The binder, a nanobody, covers a surface of a peptidylprolyl isomerase from Heterostelium pallidum where aromatic and aliphatic side chains lie among flexible-looking loops and charged groups. All structures and effects on binding described here are computed, and none has been tested by experiment.

Target sequence: MGVDKVVIKAGNGIKPPKGVTVTVHYIGKLKDGTIFDNSIKKGVPYTFKLGFGKVIKGWDQGVAEMSVGEKAELTITPDLGYGARGIPGVIPGNSVLIFEVELITFK

Starting binder: QVQLQESGGGLVQAGGSLRLSCATSTHLSSLYAVAWFRQAPGKEREFVAVLLVFVDNTDYANSVKNRFTISRDNAKNTVYLQMNSLKPEDTAVYYCAAVSGLFSFYEEKGYDNWGQGTQVTVSS

Here is the predicted structure of the unmutated complex.
């Protein structure tokens, strides 16, 4: 769909259903390699309710296809990311986003 | 769970100024964004301004650009909305909202934590 997933490290095969709270680590970057966010550097994993628009659309779609323990690279088209607006000063408008995401757990 | 409390609303004449405050229960550095939304009677809640804390940048709705300024005081865990050149059309309940991750910063549904709101009334 507008999100492409490449597995880096296989998970256990158990995928999070819609509505569960997932916990991830991630690194977000632009196509040129510029890192705009990094939860590992912050030392705090990120937690959100899956499938409810709490994150960009590419994450709701991409993380739903991951299993626990999986590390994957998600390439997200602008329409499933921050669109034409972007994030002023950080992410240009119409940017493709590349996330390295590790699904730690869900509950 | 971040608790938010707005203050500073009131009645002001057109052309006047008000400064709204949004006190947070956590350090601002732990948040990705703090935003102001407003809701006029009979209308949907609309985006006003956002402080993108994680990159220390700001953005505004077109209707308030150059009149409103969002800012912060880290020592007080407080975000401000300075509202200048107020118009009757700015009359609304103003809400602050916060989020601690990657979200749709310009949409109500992207925010997890909301204040109770503060009334701003601009008379002609």
């Amino acid at each position: 769909m507008g999100v492409d997933k490449v597995v880096i490290k296989a998970g256990n095969g158990i995928k999070p259903p819609k509505g569960v709270t997932v916990t991830v680590h991630y690194i977000g970057k632009l196509k040129d390699g510029t890192i705009f966010d990094n939860s590992i550097k912050k030392g705090v994993p990120y937690t959100f309710k899956l499938g409810f628009g709490k994150v960009i659309k590419g994450w709701d779609q991409g993380v739903a296809e991951m299993s626990v323990g999986e590390k994957a690279e998600l390439t997200i088209t602008p329409d499933l990311g921050y669109g034409a607006r972007g994030i002023p000063g950080v992410i240009p408008g119409n940017s493709v986003l590349i996330f390295e995401v590790e699904l730690i757990t869900f509950k | 769970q971040v608790q938010l409390q707005e203050s500073g609303g009131g009645l002001v004449q057109a052309g006047g100024s008000l400064r709204l405050s949004c006190a947070t229960s956590t350090h601002l550095s732990s948040l990705y964004a703090v935003a102001w939304f407003r809701q006029a009677p009979g209308k949907e809640r609309e985006f006003v301004a956002v402080l993108l804390v994680f990159v220390d940048n700001t953005d505004y709705a077109n209707s308030v650009k150059n009149r409103f300024t969002i800012s912060r005081d880290n020592a007080k865990n407080t975000v401000y909305l300075q509202m200048n050149s107020l118009k009757p059309e700015d009359t609304a309940v103003y809400y602050c909202a916060a989020v601690s991750g990657l979200f749709s910063f310009y949409e109500e549904k992207g925010y997890d934590n909301w204040g109770q709101g503060t009334q701003v009334t601009v008379s002609s």

Numbering runs sequentially along each chain, not by an antibody scheme. At the start, binder CDR1 meets target D37 and K42, CDR2 lies along the target loop from R85 to V90, and CDR3 reaches target Y46, K54, V55, R85 and I87. Each candidate edits the binder and is compared with the parent, the best design so far.

## Candidate 1

S100R replaces a CDR3 serine that only grazes target Y46. The candidate ranks worse, and its position on the target becomes uncertain. Arginine may be too long here, or poorly suited to a surface bearing lysines.

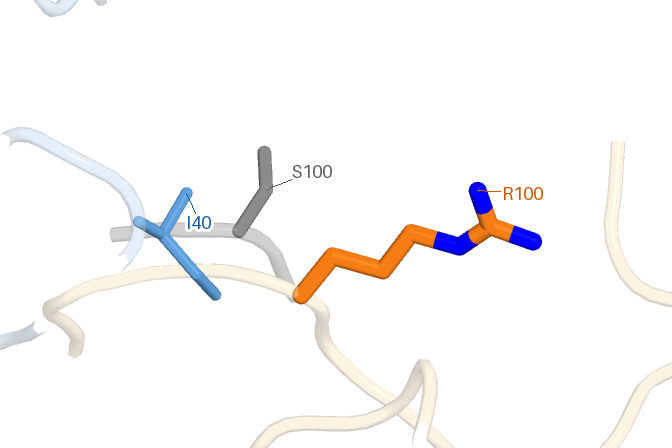
S100R near target I40, with the old side chain in gray, the new one in orange and the target in blue. Throughout, dashed lines are the polar contacts of just the one model drawn; the text counts only contacts that most of the models share.

## Candidate 2

G101F adds a ring to CDR3 where glycine makes marginal contact with target Y46. Predicted affinity falls, and no reliable binding mode emerges. The loop may need the small size or backbone freedom of glycine.

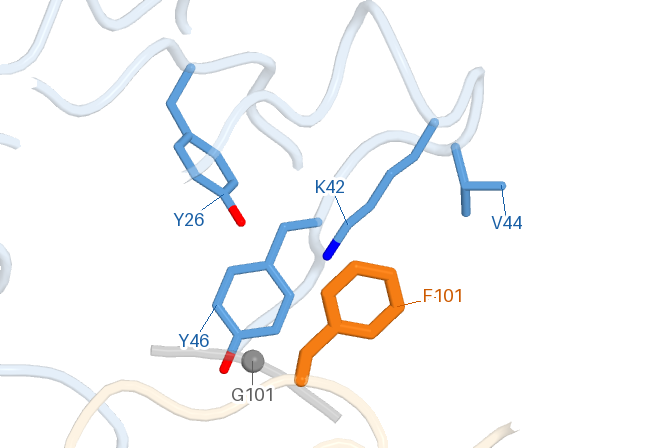
G101F with target Y26, K42, V44 and Y46.

## Candidate 3

L52Y/L102V/F105L alters CDR2 and CDR3. Binder L52 and F105 both rest against target I87, while L102 brushes target Y26, D37 and Y82. The candidate ranks better and becomes the parent.

The binder shifts on the target. Its Y52 reaches target V90 as well as I87, and L105 retains I87. Binder V102 sits against target F36 and D37, with backbone hydrogen bonds to D37 and Y82. Binder F54 also gains contact with target F36 and D37. Binder Y32 trades hydrogen bonds to target D37 and K42 for one to the F36 backbone, and binder N57 loses its bond to the target P88 backbone. Closer packing probably outweighs these losses, though no single edit can be credited.

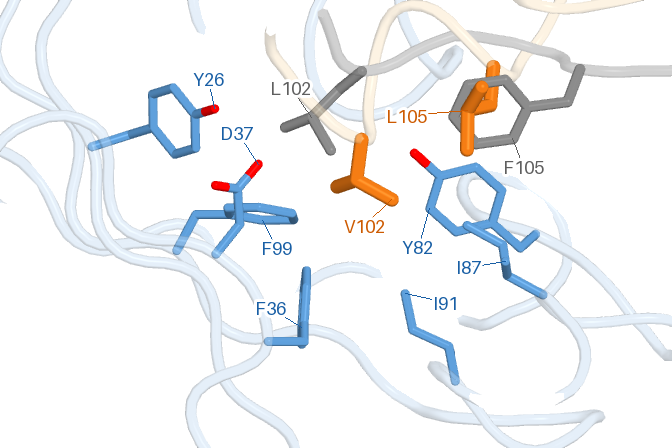
L102V/F105L with target Y26, F36, D37, Y82, I87, I91 and F99.

## Candidate 4

V102L restores leucine where valine contacts target F36 and D37 and its backbone bonds to D37 and Y82. Predicted affinity falls sharply, and the binder has no well-defined placement. This parent seems to depend on valine's shape, which branches closer to the backbone than leucine's.

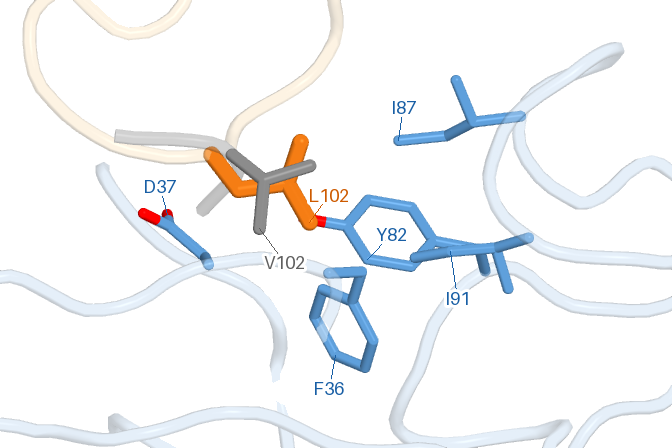
V102L with target F36, D37, Y82, I87 and I91.

## Candidate 5

Y52W/S100W/L105W introduces tryptophan at three sites. Binder Y52 lies against target I87 and V90, the S100 backbone bonds to target K42, and L105 touches target I87. The predicted effect is strongly negative, with no dependable model of the complex. Crowding is plausible, but cannot be traced to one ring.

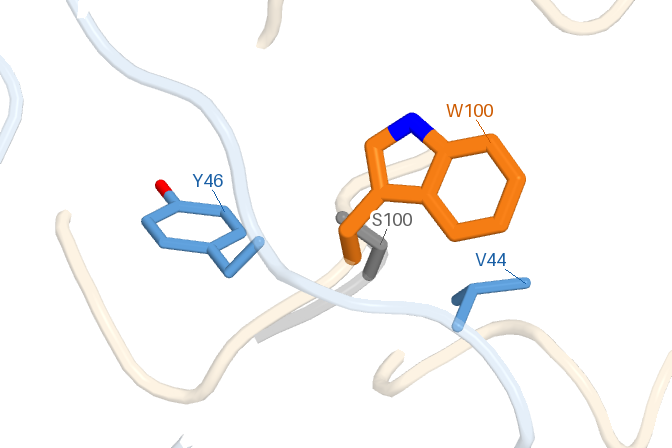
S100W with target V44 and Y46.

## Candidate 6

F54P/L105I/E107G changes a CDR2 phenylalanine spread across target I35 through N38, K41 and K42, the leucine beside target I87, and a glutamate with no stable partner. The candidate ranks far worse and cannot be placed with confidence. Losing the broad F54 contact is a likely cause, although proline and glycine may also disturb the loops.

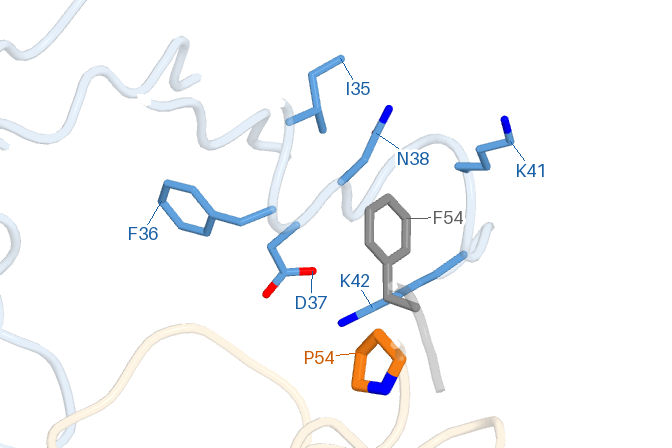
F54P with target I35, F36, D37, N38, K41 and K42.

## Candidate 7

V102R puts a charged residue in place of the valine next to target F36 and D37. The edit is expected to reduce affinity greatly, and the binding geometry is unresolved. Although aspartate could pair with arginine, the long, polar side chain probably fits badly in this largely hydrophobic space.

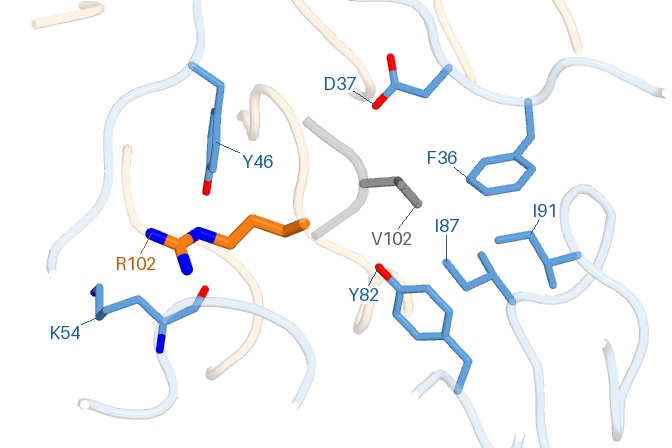
V102R, overlaid on the parent's pose, with target F36, D37, Y46, K54, Y82, I87 and I91.

## Candidate 8

Y32K/F103I/L105Y spans CDR1 and CDR3. Binder Y32 touches target D37 and bonds to the F36 backbone, and L105 meets target I87. Binder F103 nestles among target Y46, V55, I56 and W59, with a backbone bond to Y82. Predicted affinity drops steeply, leaving no trustworthy pose. Lysine adds charge near target K42 while the other edits reshape hydrophobic contacts, and their effects cannot be separated.

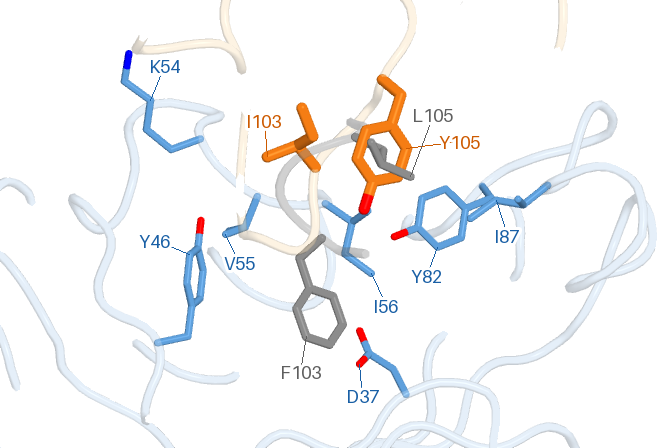
F103I/L105Y with target D37, Y46, K54, V55, I56, Y82 and I87.

## Candidate 9

F103W enlarges the ring held by target Y46, V55, I56 and W59. The candidate ranks worse, and the model does not settle on an arrangement. This pocket may have too little room for an indole.

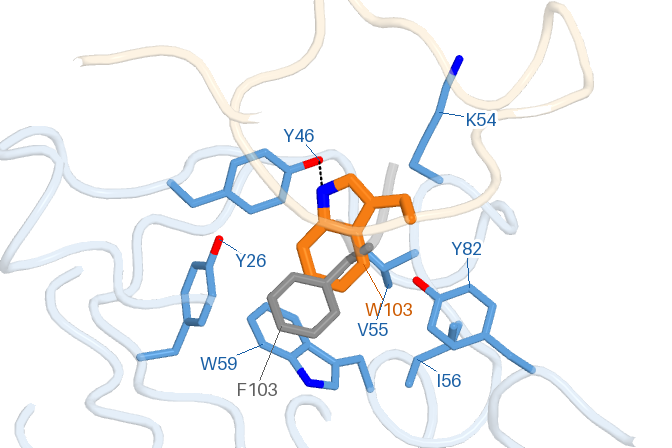
F103W with target Y26, Y46, K54, V55, I56, W59 and Y82.

## Candidate 10

V102I adds a carbon to the valine lying against target F36 and D37. Predicted affinity is essentially unchanged, so the parent stays. Isoleucine preserves those contacts and the backbone bonds to target D37 and Y82, and extends to target I87 and I91 without evident benefit. Valine and isoleucine both branch at the beta carbon, unlike leucine and arginine, which suggests that this shape matters more than extra reach.

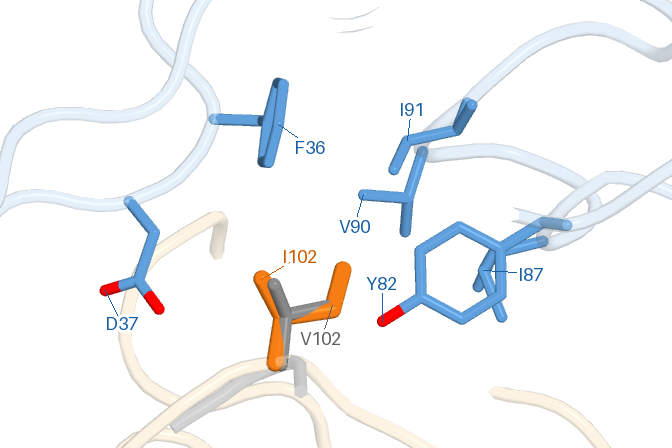
V102I with target F36, D37, Y82, I87, V90 and I91.

## Candidate 11

D59S/Y106G/E107L affects peripheral residues: binder D59 now only skims target P88, and Y106 and E107 have no persistent contacts. The predicted effect is large and negative, and the binder's location is unclear. The parent's contacts do not explain this. A looser CDR3 or the loss of negative charge may contribute.

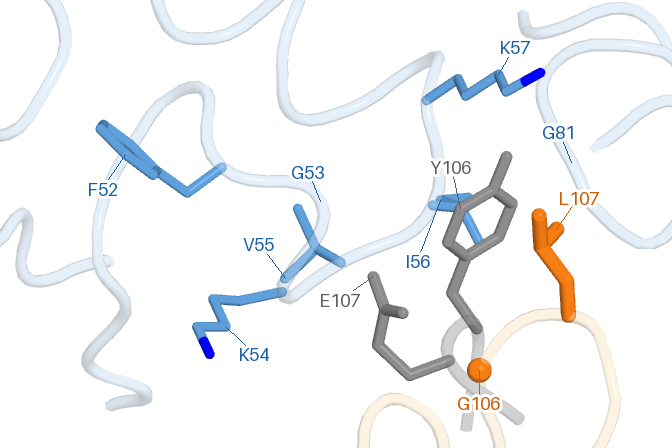
Y106G/E107L with target F52 through K57 and G81.

## Candidate 12

F54G removes the ring that covers target I35 through N38, K41 and K42. The candidate ranks far worse, with no convincing docked structure. This single edit supports an anchoring role for the phenylalanine, since glycine offers no packing surface and also makes CDR2 more flexible.

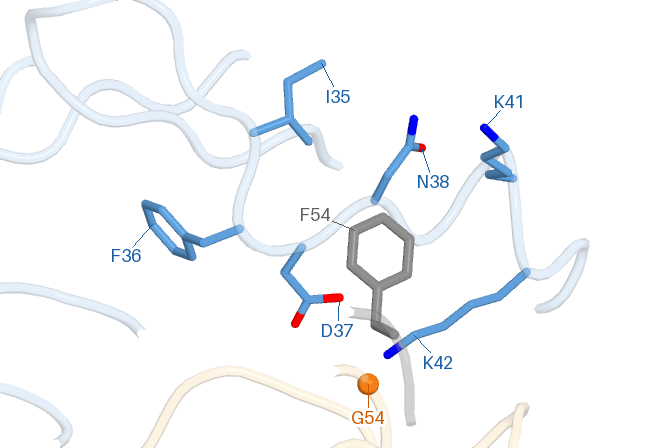
F54G with target I35, F36, D37, N38, K41 and K42.

## Candidate 13

N57S shortens a CDR2 residue that hydrogen bonds to the backbone of target G89. The predicted effect is negative. Serine makes no lasting contact with the target, probably because its hydroxyl cannot reach as far as the asparagine amide.

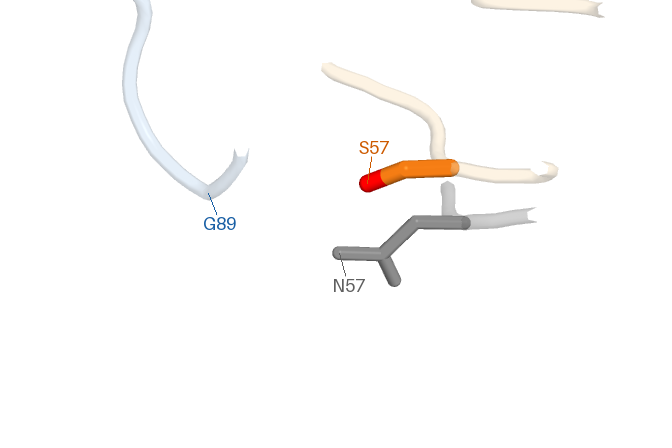
N57S with target G89.

## Candidate 14

S29N/S30E/F54W combines two CDR1 edits with a larger CDR2 ring. Both serines lightly touch target K42, S30 also grazes target V44, and F54 spans target I35 through N38, K41 and K42. The combination is expected to reduce affinity substantially, and no clear pose results. Tryptophan may overfill the F54 site, but the CDR1 edits could equally be responsible.

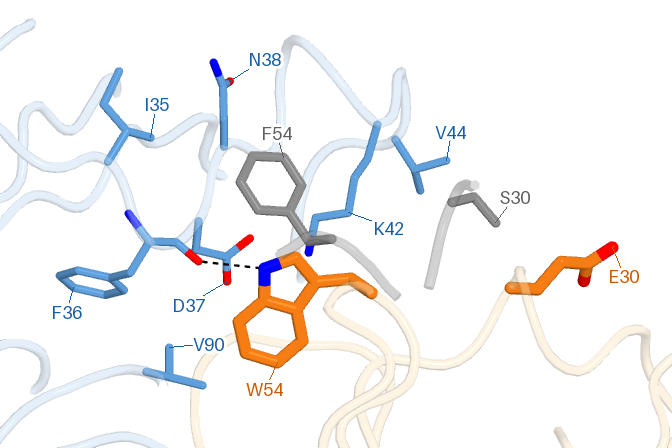
S30E/F54W with target I35, F36, D37, N38, K42, V44 and V90.

## Candidate 15

Y106P replaces a CDR3 tyrosine that has no consistent target contact. Predicted affinity rises, and this candidate becomes the parent. Proline makes only glancing contact with target I87, too little to explain the gain. Its constrained backbone may instead hold CDR3 in a favorable shape.

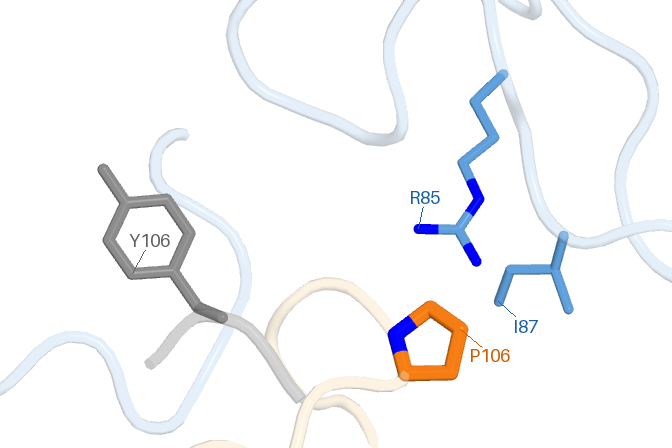
Y106P, with the old binder overlaid on the new pose, beside target R85 and I87.

## Candidate 16

F103L exchanges a ring for a smaller aliphatic side chain. In the current parent, the only steady contact of F103 is its backbone hydrogen bond to target Y82. The candidate ranks far better and is carried forward.

Leucine settles among target Y26, Y46, V55, I56, W59 and F99, and forms a backbone-to-backbone hydrogen bond with I56. Binder P106 now also rests against target Y82 and I87. Leucine probably enters the pocket more fully than phenylalanine or tryptophan, drawing the loop closer. Isoleucine appeared here only alongside other edits, so its own fit is unknown.

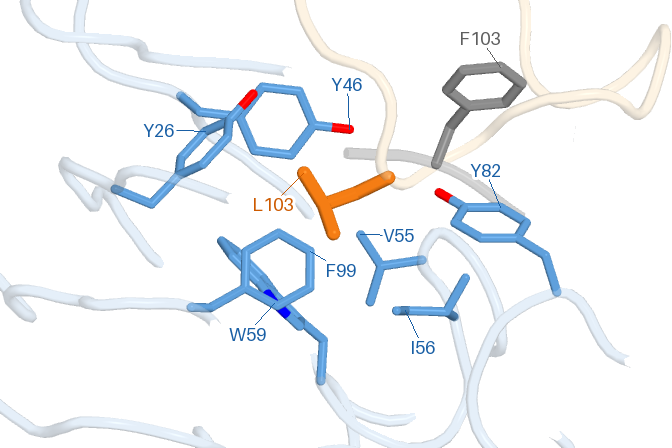
F103L with target Y26, Y46, V55, I56, W59, Y82 and F99.

## Candidate 17

Y32F removes the hydroxyl from a CDR1 tyrosine that contacts target F36 and D37 and bonds to the F36 backbone. The predicted effect is neutral, and the parent is retained. Phenylalanine keeps only the D37 contact, and binder P106 loses target I87. The hydrogen bond apparently adds little net benefit.

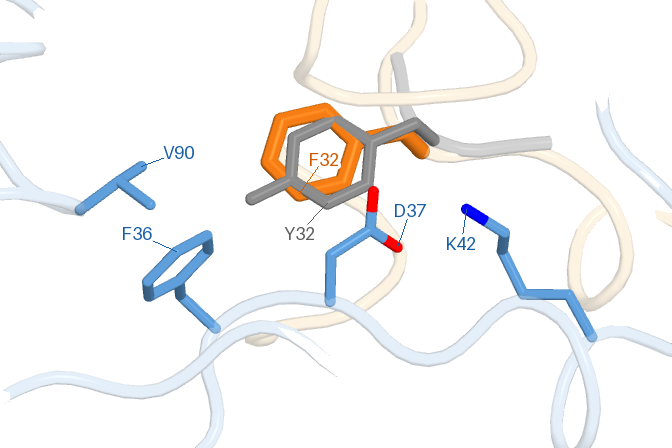
Y32F with target F36, D37, K42 and V90.

## What the predictions favor

The best design is candidate 16, which carries L52Y/L102V/F103L/F105L/Y106P. It ranks far better than the start, and its interface is modeled with confidence.

Final binder: QVQLQESGGGLVQAGGSLRLSCATSTHLSSLYAVAWFRQAPGKEREFVAVLYVFVDNTDYANSVKNRFTISRDNAKNTVYLQMNSLKPEDTAVYYCAAVSGVLSLPEEKGYDNWGQGTQVTVSS

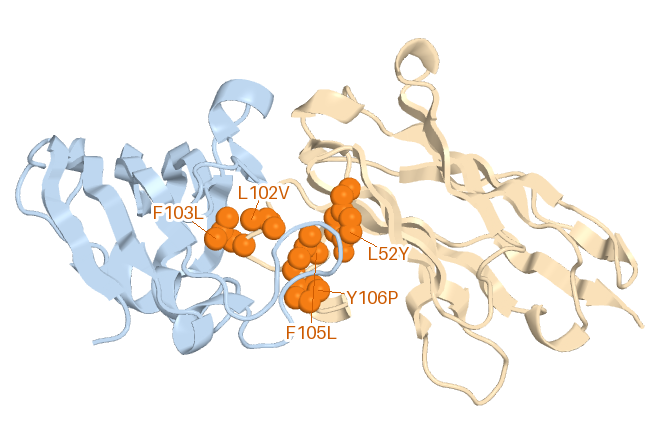
The final complex, with the target in pale blue, the binder in pale orange and side chains that differ from the start as orange spheres.

The predictions favor a CDR3 that matches the target's hydrophobic pocket in shape. Binder position 103 does best with leucine, enclosed by target Y26, Y46, V55, I56, W59 and F99. Position 102 suits valine or isoleucine beside target F36 and D37, with its backbone bonded to D37 and Y82. Proline is favored at 106, against target Y82 and I87.

Around this core, the models favor binder F54 over the target stretch from I35 to K42, and binder N57 reaching the target G89 backbone. Binder position 32 accepts tyrosine or phenylalanine. Binder Y52 covers target I87 and V90, and binder E107 forms a salt bridge with target R85, though neither is tested alone.

The predictions argue against arginine at binder positions 100 and 102, phenylalanine at 101, leucine at 102 and tryptophan at 103, and against stripping the ring from 54 or shortening 57 to serine.